# An antibody Fv against a Woesebacteria carrier domain

Target, a carrier domain-containing protein from Candidatus Woesebacteria: MDSPDKLNIIKVKKILAEHLGIEPDDIELNDSLTEDLHMKPSDIVDFTVGLSSKGIETDKIDLTSIETLGDLLESLGYDIEY

Starting binder: VH: EVQLVQSGPELKKPGASVKVSCKASGYTFTDYIMNWVRQAPGQGLEWMGWIITDTGEPTYADDFKGRFVFSLDTSVSTAYLQISSLKAEDTAVYYCERLDKSGNWGQGTLVTVSS VL: DIQVTQSPSSLSASVGDRVTITCITSTDSKKPFNWYQQKPGKVPKLLISGASKLQPGVPSRFSGSGSGTDFTLTISSLQPEDVATYYCLQTLLYSFTFGQGTKVEIK

The site spanned a helical patch (Pro41, Ser42, Val45, Thr48), nearby Lys40, and a loop from Thr58 to Glu67 leading toward Asp71. Binder residues carry H: (heavy) or L: (light) and are numbered sequentially along each chain; unprefixed residues are the target's. All structures and binding effects were computed, not measured.

## Step 1

L:lysine 30 to tyrosine changed a CDR-L1 residue that grazed Lys60. Predicted engagement with the target intensified, making this the best design so far. Tyrosine lightly touched both Lys60 and Glu74. Removing a positive charge near Lys60 may have helped, though the contacts were thin evidence.

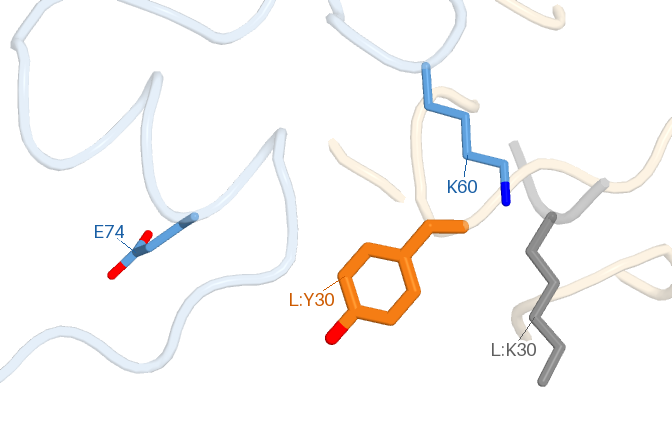
L:lysine 30 to tyrosine beside Lys60 and Glu74, the old binder overlaid on the new pose, with the old side chain gray, the new orange and target residues blue. Only one of the repeated predictions is pictured each time, with dashes for its possible hydrogen bonds; the text goes by what most predictions agree on, which may be fewer bonds.

## Step 2

H:lysine 101 to tyrosine replaced a CDR-H3 residue that paired backbones with Thr64, lay against Ser65 and made salt bridges with Glu67 and Asp71. The complex was predicted to form less readily, and the mutation was dropped. Tyrosine kept the backbone bond and hydrogen-bonded to Glu67, but this probably could not replace two salt bridges.

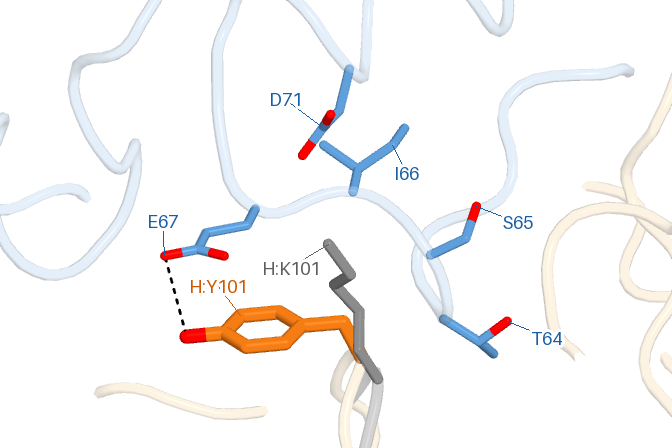
H:lysine 101 to tyrosine, with Thr64, Glu67 and Asp71.

## Step 3

H:threonine 30 to lysine came with L:asparagine 34 to leucine. The old residues hydrogen-bonded to Lys40 and Thr64, respectively. Predicted call: reduced binding, not kept. Both bonds vanished, and L:Leu93 lost its hold on Thr58 and Asp59. Lysine is an unlikely partner for Lys40 and leucine's side chain cannot hydrogen-bond, so either could have been responsible.

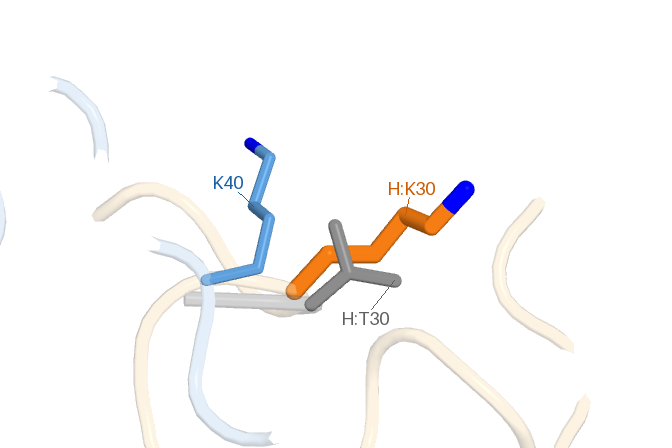
H:threonine 30 to lysine, beside Lys40.

## Step 4

L:aspartate 28 to tryptophan enlarged a CDR-L1 residue that skimmed Lys60. Modelled engagement faded, so aspartate stayed. The new residue's backbone bonded to Lys60, but L:Asn34 lost its bond to Thr64, suggesting that the bulky ring shifted the fit.

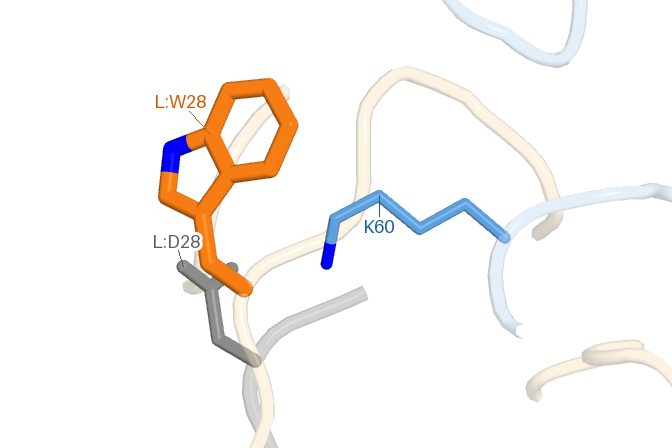
L:aspartate 28 to tryptophan, beside Lys60.

## Step 5

This step combined H:threonine 53 to leucine, H:aspartate 54 to glutamine, H:aspartate 100 to asparagine and L:aspartate 28 to glutamate. H:Asp54 nestled against Lys40, Pro41 and Ser42, hydrogen-bonding to Ser42's side chain and backbone. The others only brushed Pro41, Thr64 and Lys60, respectively.

The complex was expected to form far less readily, and the set was discarded. No reliable binding mode emerged. Losing H:Asp54 was the likeliest cause, but was not tested alone.

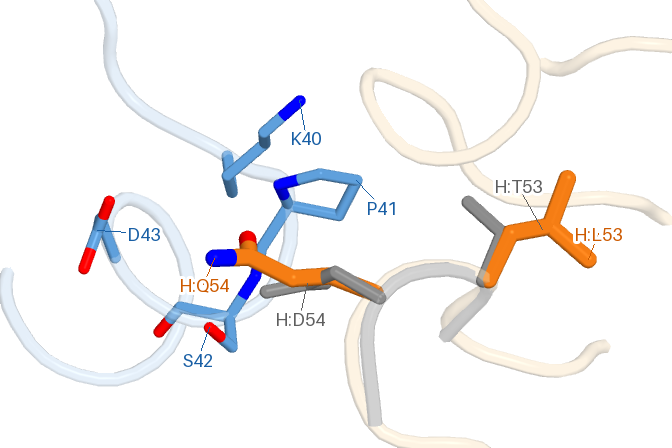
H:aspartate 54 to glutamine and H:threonine 53 to leucine, overlaid on the earlier pose near Lys40, Pro41 and Ser42.

## Step 6

H:aspartate 31 to asparagine and H:tyrosine 32 to histidine accompanied L:threonine 91 to glycine and L:tyrosine 94 to serine. H:Asp31 touched Thr34 and salt-bridged Lys40, while L:Thr91 bonded to Asp62 and rested on Thr64. The tyrosines grazed Pro41 and Val45.

Predicted call: weaker binding, not kept. The Lys40 salt bridge became a hydrogen bond, glycine gave up the Asp62 bond, and H:Lys101 lost its links to Thr64 and Glu67. These losses plausibly added up.

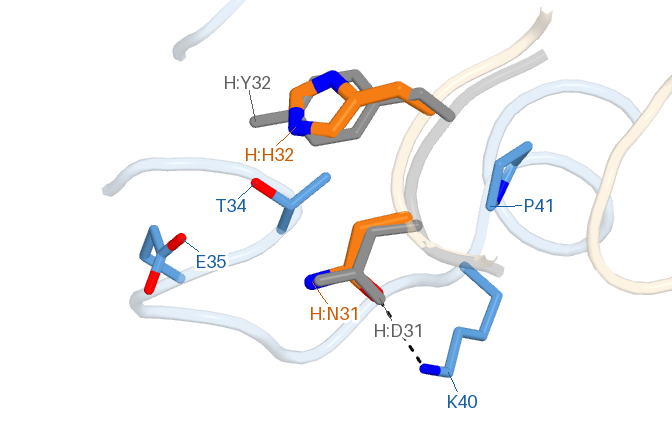
H:aspartate 31 to asparagine and H:tyrosine 32 to histidine, with Thr34, Lys40 and Pro41.

## Step 7

H:aspartate 54 to valine and H:lysine 101 to serine altered the residues holding Ser42 and the Glu67/Asp71 pair. Predicted engagement faded sharply, and neither was kept. The variant could not be placed with confidence, perhaps because valine lacks hydrogen-bonding groups and serine lacks charge.

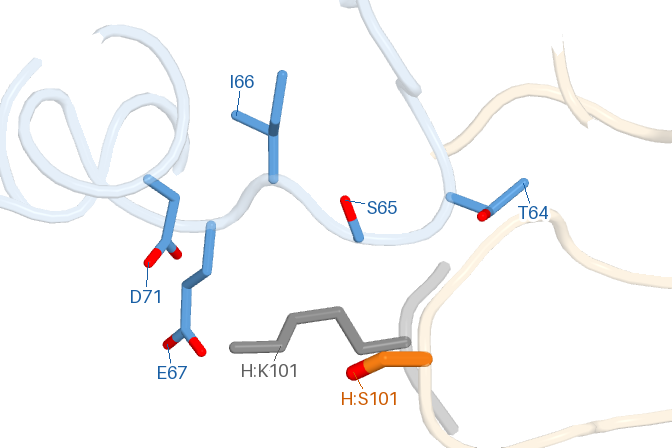
H:lysine 101 to serine, overlaid on the earlier pose near Thr64, Glu67 and Asp71.

## Step 8

L:leucine 93 to isoleucine reshaped a CDR-L3 residue that pressed on Thr48, Thr58, Asp59 and Leu63 and paired backbones with Asp59 and Ile61. The modelled complex formed less readily, so leucine stayed. Isoleucine touched Thr48, Ile61 and Leu63 but lost both backbone bonds. Branching next to the backbone may have hindered that pairing.

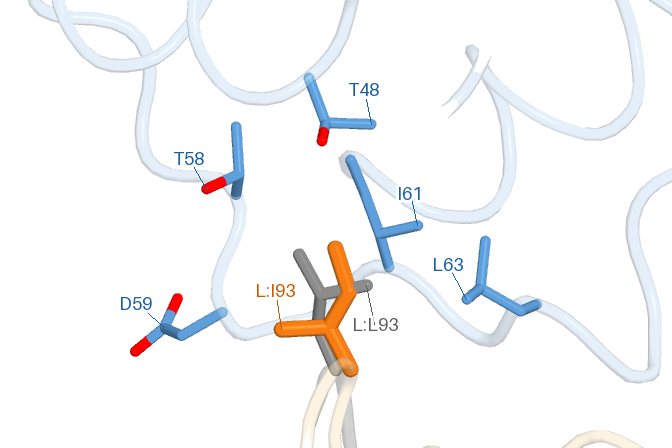
L:leucine 93 to isoleucine, among Thr48, Asp59, Ile61 and Leu63.

## Step 9

H:isoleucine 52 to leucine changed a CDR-H2 residue resting on Pro41, Ser42 and Val45. Predicted call: enhanced binding, carried forward. Leucine met the same residues, and H:Asp31 moved near the like-charged Glu35, so contacts did not explain the gain. Leucine's shape may simply have fitted better.

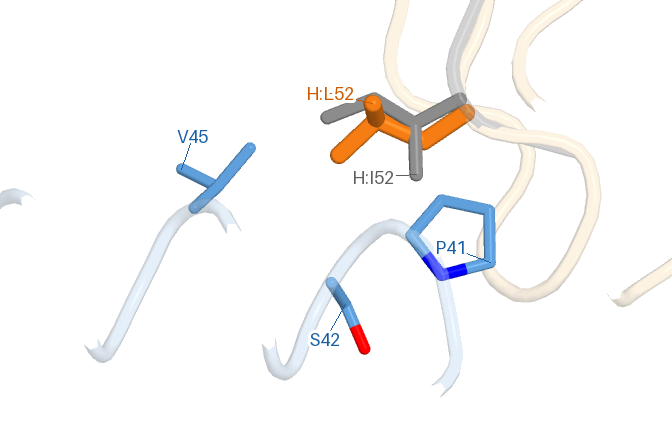
H:isoleucine 52 to leucine, with Pro41, Ser42 and Val45.

## Step 10

H:threonine 55 to asparagine and H:aspartate 100 to leucine replaced residues in faint contact with Ser42 and Thr64, respectively. Predicted engagement intensified, and both were kept.

H:Asn55 remained peripheral, whereas H:Leu100 settled against Ile44 and Leu63 and bonded to Leu63's backbone. H:Ser102 gained bonds to Thr64, while H:Leu99 left Leu63 and H:Asp31 left Thr34 and Glu35. Covering a hydrophobic patch probably helped, although the leucine was not tested alone.

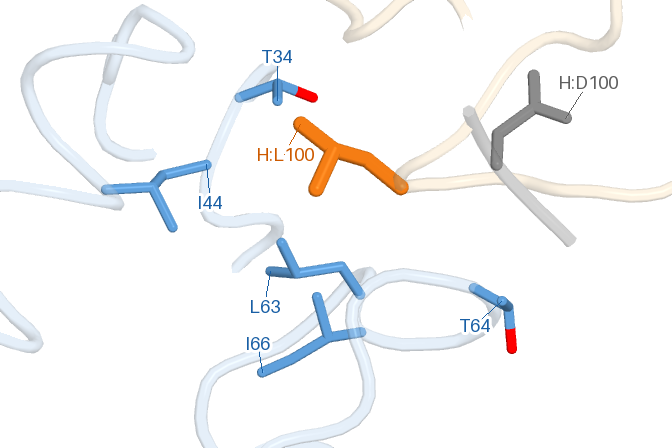
H:aspartate 100 to leucine, with Ile44, Leu63 and Thr64.

## Step 11

H:leucine 52 to lysine altered the residue covering Pro41, Ser42 and Val45. The complex was predicted to form far less readily, and leucine was retained. No dependable pose was found, plausibly because burying a charge against this largely nonpolar patch was costly.

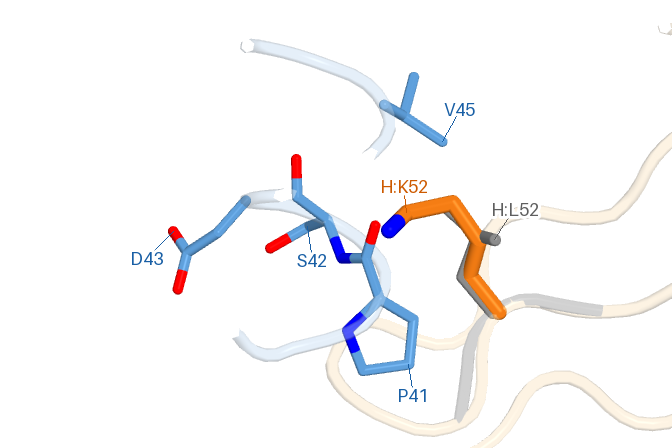
H:leucine 52 to lysine, overlaid on the earlier pose near Pro41, Ser42 and Val45.

## Step 12

This step combined L:serine 29 to glycine, L:tyrosine 30 to lysine, L:proline 32 to serine and L:glycine 50 to serine. L:Ser29 grazed Lys60, L:Tyr30 now lay on Gly77, L:Pro32 leaned on Lys60 and Asp62, and L:Gly50 had no lasting contact. Predicted call: enhanced binding, with all four carried forward.

L:Ser32 and the backbone of L:Asp28 bonded to Lys60, L:Lys30 lay against it, and L:Lys53 salt-bridged Glu74. A more flexible CDR-L1 may have settled closer, but no single mutation could be credited. Since lysine returned, any advantage of L:Tyr30 seemed to depend on its surroundings.

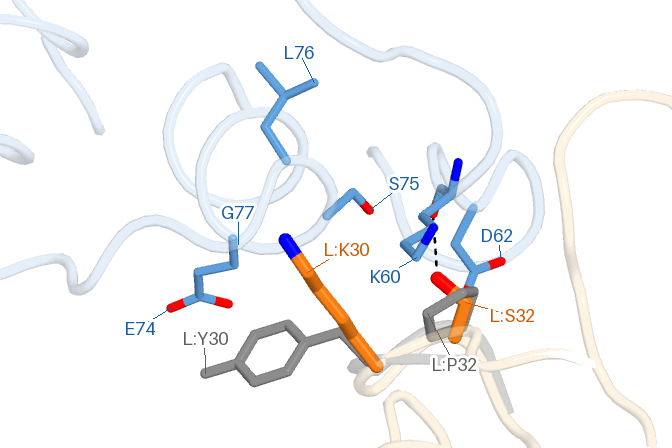
L:tyrosine 30 to lysine and L:proline 32 to serine, with Lys60, Asp62, Glu74 and Gly77.

## Step 13

L:phenylalanine 33 to glutamate changed a residue with only glancing contact to Asp62. Predicted engagement remained about steady, and phenylalanine stayed. Glutamate was equally marginal, suggesting this side chain contributed little to the interface.

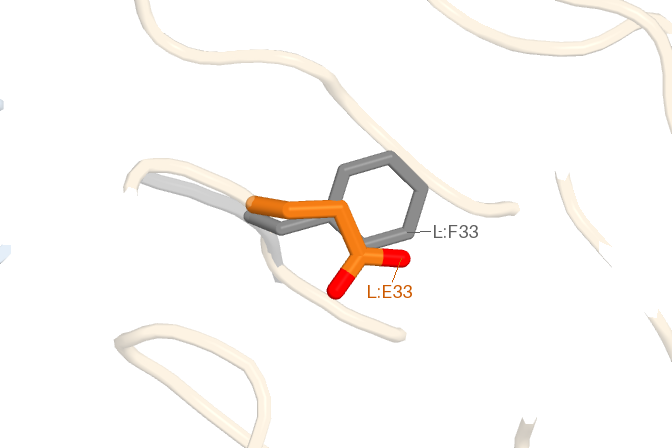
L:phenylalanine 33 to glutamate, with no target residue near enough to draw.

## Step 14

L:serine 50 to threonine modified a CDR-L2 residue that skimmed Ser65. The complex was expected to form about as readily, so serine remained. The contact was unchanged, and the added methyl apparently found little to touch.

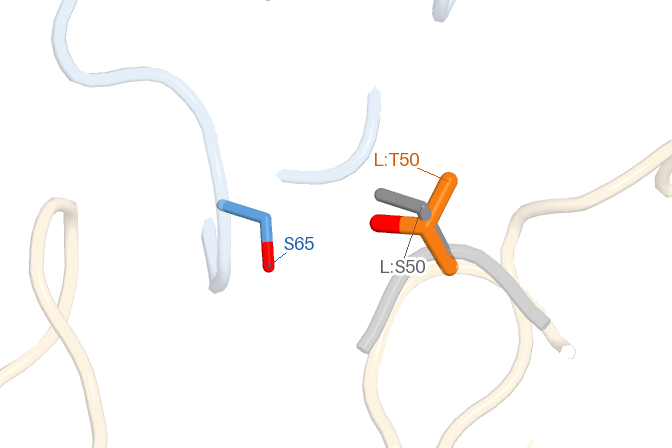
L:serine 50 to threonine, beside Ser65.

## Step 15

L:serine 32 to glutamate came with L:leucine 93 to histidine. Serine bonded to Lys60's backbone and touched Asp62; leucine lay along Thr58, Asp59, Ile61 and Leu63.

Predicted call: greatly reduced binding, not kept. Glutamate bonded to Ser75 but sat close to the like-charged Asp62. Histidine preserved the backbone pairing yet packed only against Asp59, and H:Leu100 lost a backbone bond with Ile66. Repulsion and lost packing could both have contributed.

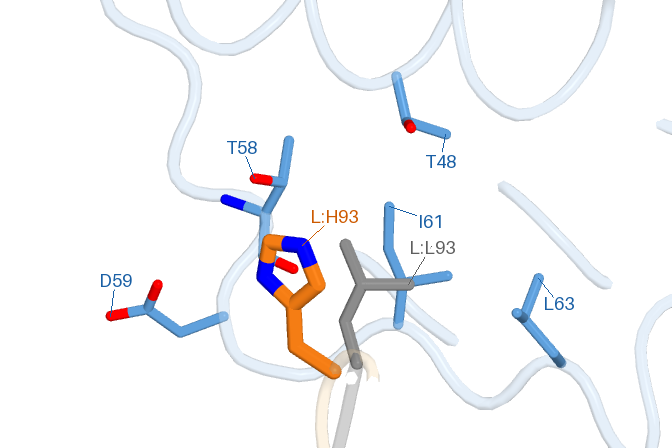
L:leucine 93 to histidine, among Thr58, Asp59, Ile61 and Leu63.

## Step 16

H:threonine 53 to tyrosine and H:lysine 101 to arginine joined L:glycine 29 to alanine and L:lysine 30 to tyrosine. H:Thr53 grazed Pro41, H:Lys101 by now only rested on Glu67, L:Gly29 brushed Lys60 and L:Lys30 lay against it.

Modelled engagement faded sharply, and the set was dropped. Arginine salt-bridged Glu35 and Glu67 and L:Tyr30 reached Gly77, but H:Tyr53 and L:Ala29 made no stable contact. H:Thr30 released Lys40, and L:Leu93 left Thr58. These changes hardly explained so large a decline.

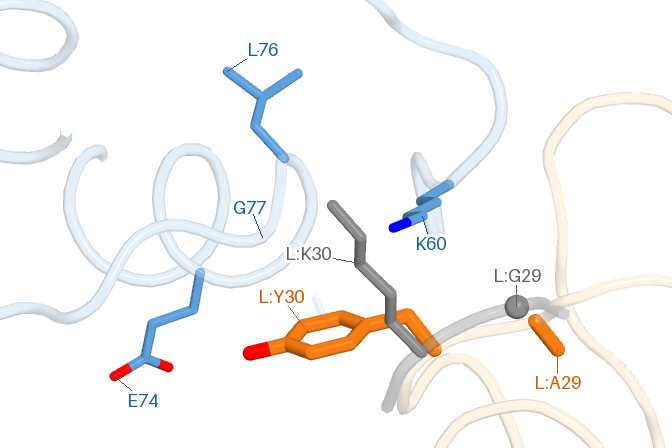
L:lysine 30 to tyrosine and L:glycine 29 to alanine, with Lys60 and Gly77.

## Step 17

L:lysine 53 to arginine changed a CDR-L2 residue salt-bridged to Glu74. The complex was predicted to form about as readily, and lysine stayed. Arginine reached both Asp71 and Glu74; the extra bridge may have been too exposed to solvent to matter.

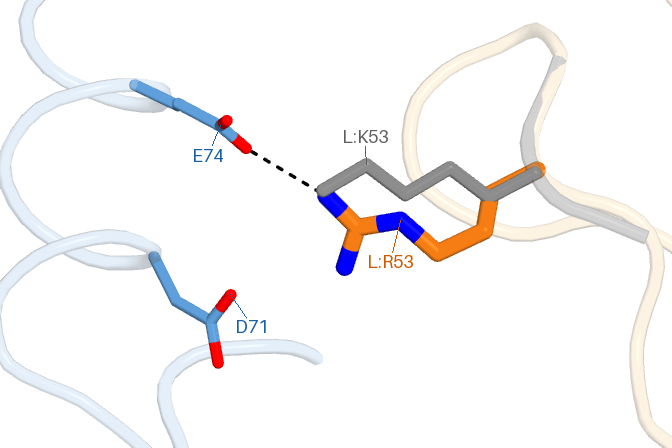
L:lysine 53 to arginine, with Asp71 and Glu74.

## Final design and what the target wants

The step 12 design was best overall, predicted to bind far better than the start with a confidently modelled interface. It carried H:Leu52, H:Asn55, H:Leu100, L:Gly29, L:Ser32 and L:Ser50, with L:Lys30 restored.

Final binder: VH: EVQLVQSGPELKKPGASVKVSCKASGYTFTDYIMNWVRQAPGQGLEWMGWILTDNGEPTYADDFKGRFVFSLDTSVSTAYLQISSLKAEDTAVYYCERLLKSGNWGQGTLVTVSS VL: DIQVTQSPSSLSASVGDRVTITCITSTDGKKSFNWYQQKPGKVPKLLISSASKLQPGVPSRFSGSGSGTDFTLTISSLQPEDVATYYCLQTLLYSFTFGQGTKVEIK

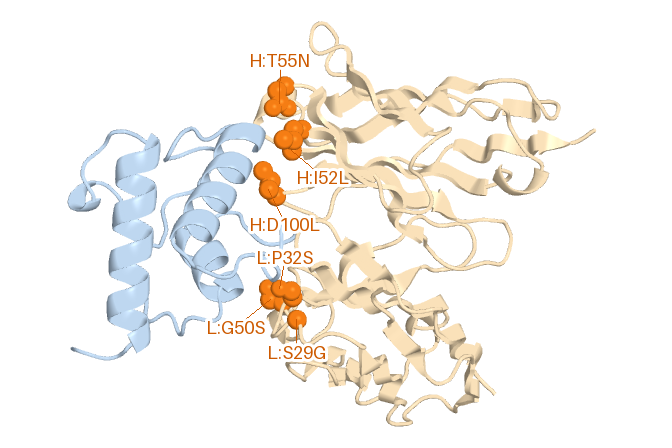
The final complex, with the target pale blue, the binder pale orange and side chains differing from the start as orange spheres.

The predictions favored leucine at three sites: H:52 over Pro41 and Val45, H:100 against Ile44 and Leu63, and L:93 along Thr58 to Leu63. The last two also paired backbones with the target's loop.

Around these, the favored design used short polar side chains: H:Thr30 and H:Asp31 for Lys40, H:Asp54 for Ser42, L:Ser32 for Lys60's backbone, L:Thr91 for Asp62, and L:Asn34 and H:Ser102 for Thr64. Lysines at H:101 and L:53 suited the acidic Glu67 and Glu74, though extra salt bridges did not guarantee a gain.

The predictions argued against lysine at H:52, isoleucine at L:93, tryptophan at L:28 and tyrosine at H:101. On evidence from combined mutations only, they also discouraged replacing H:Asp54 or placing an acid beside Asp62 at L:32.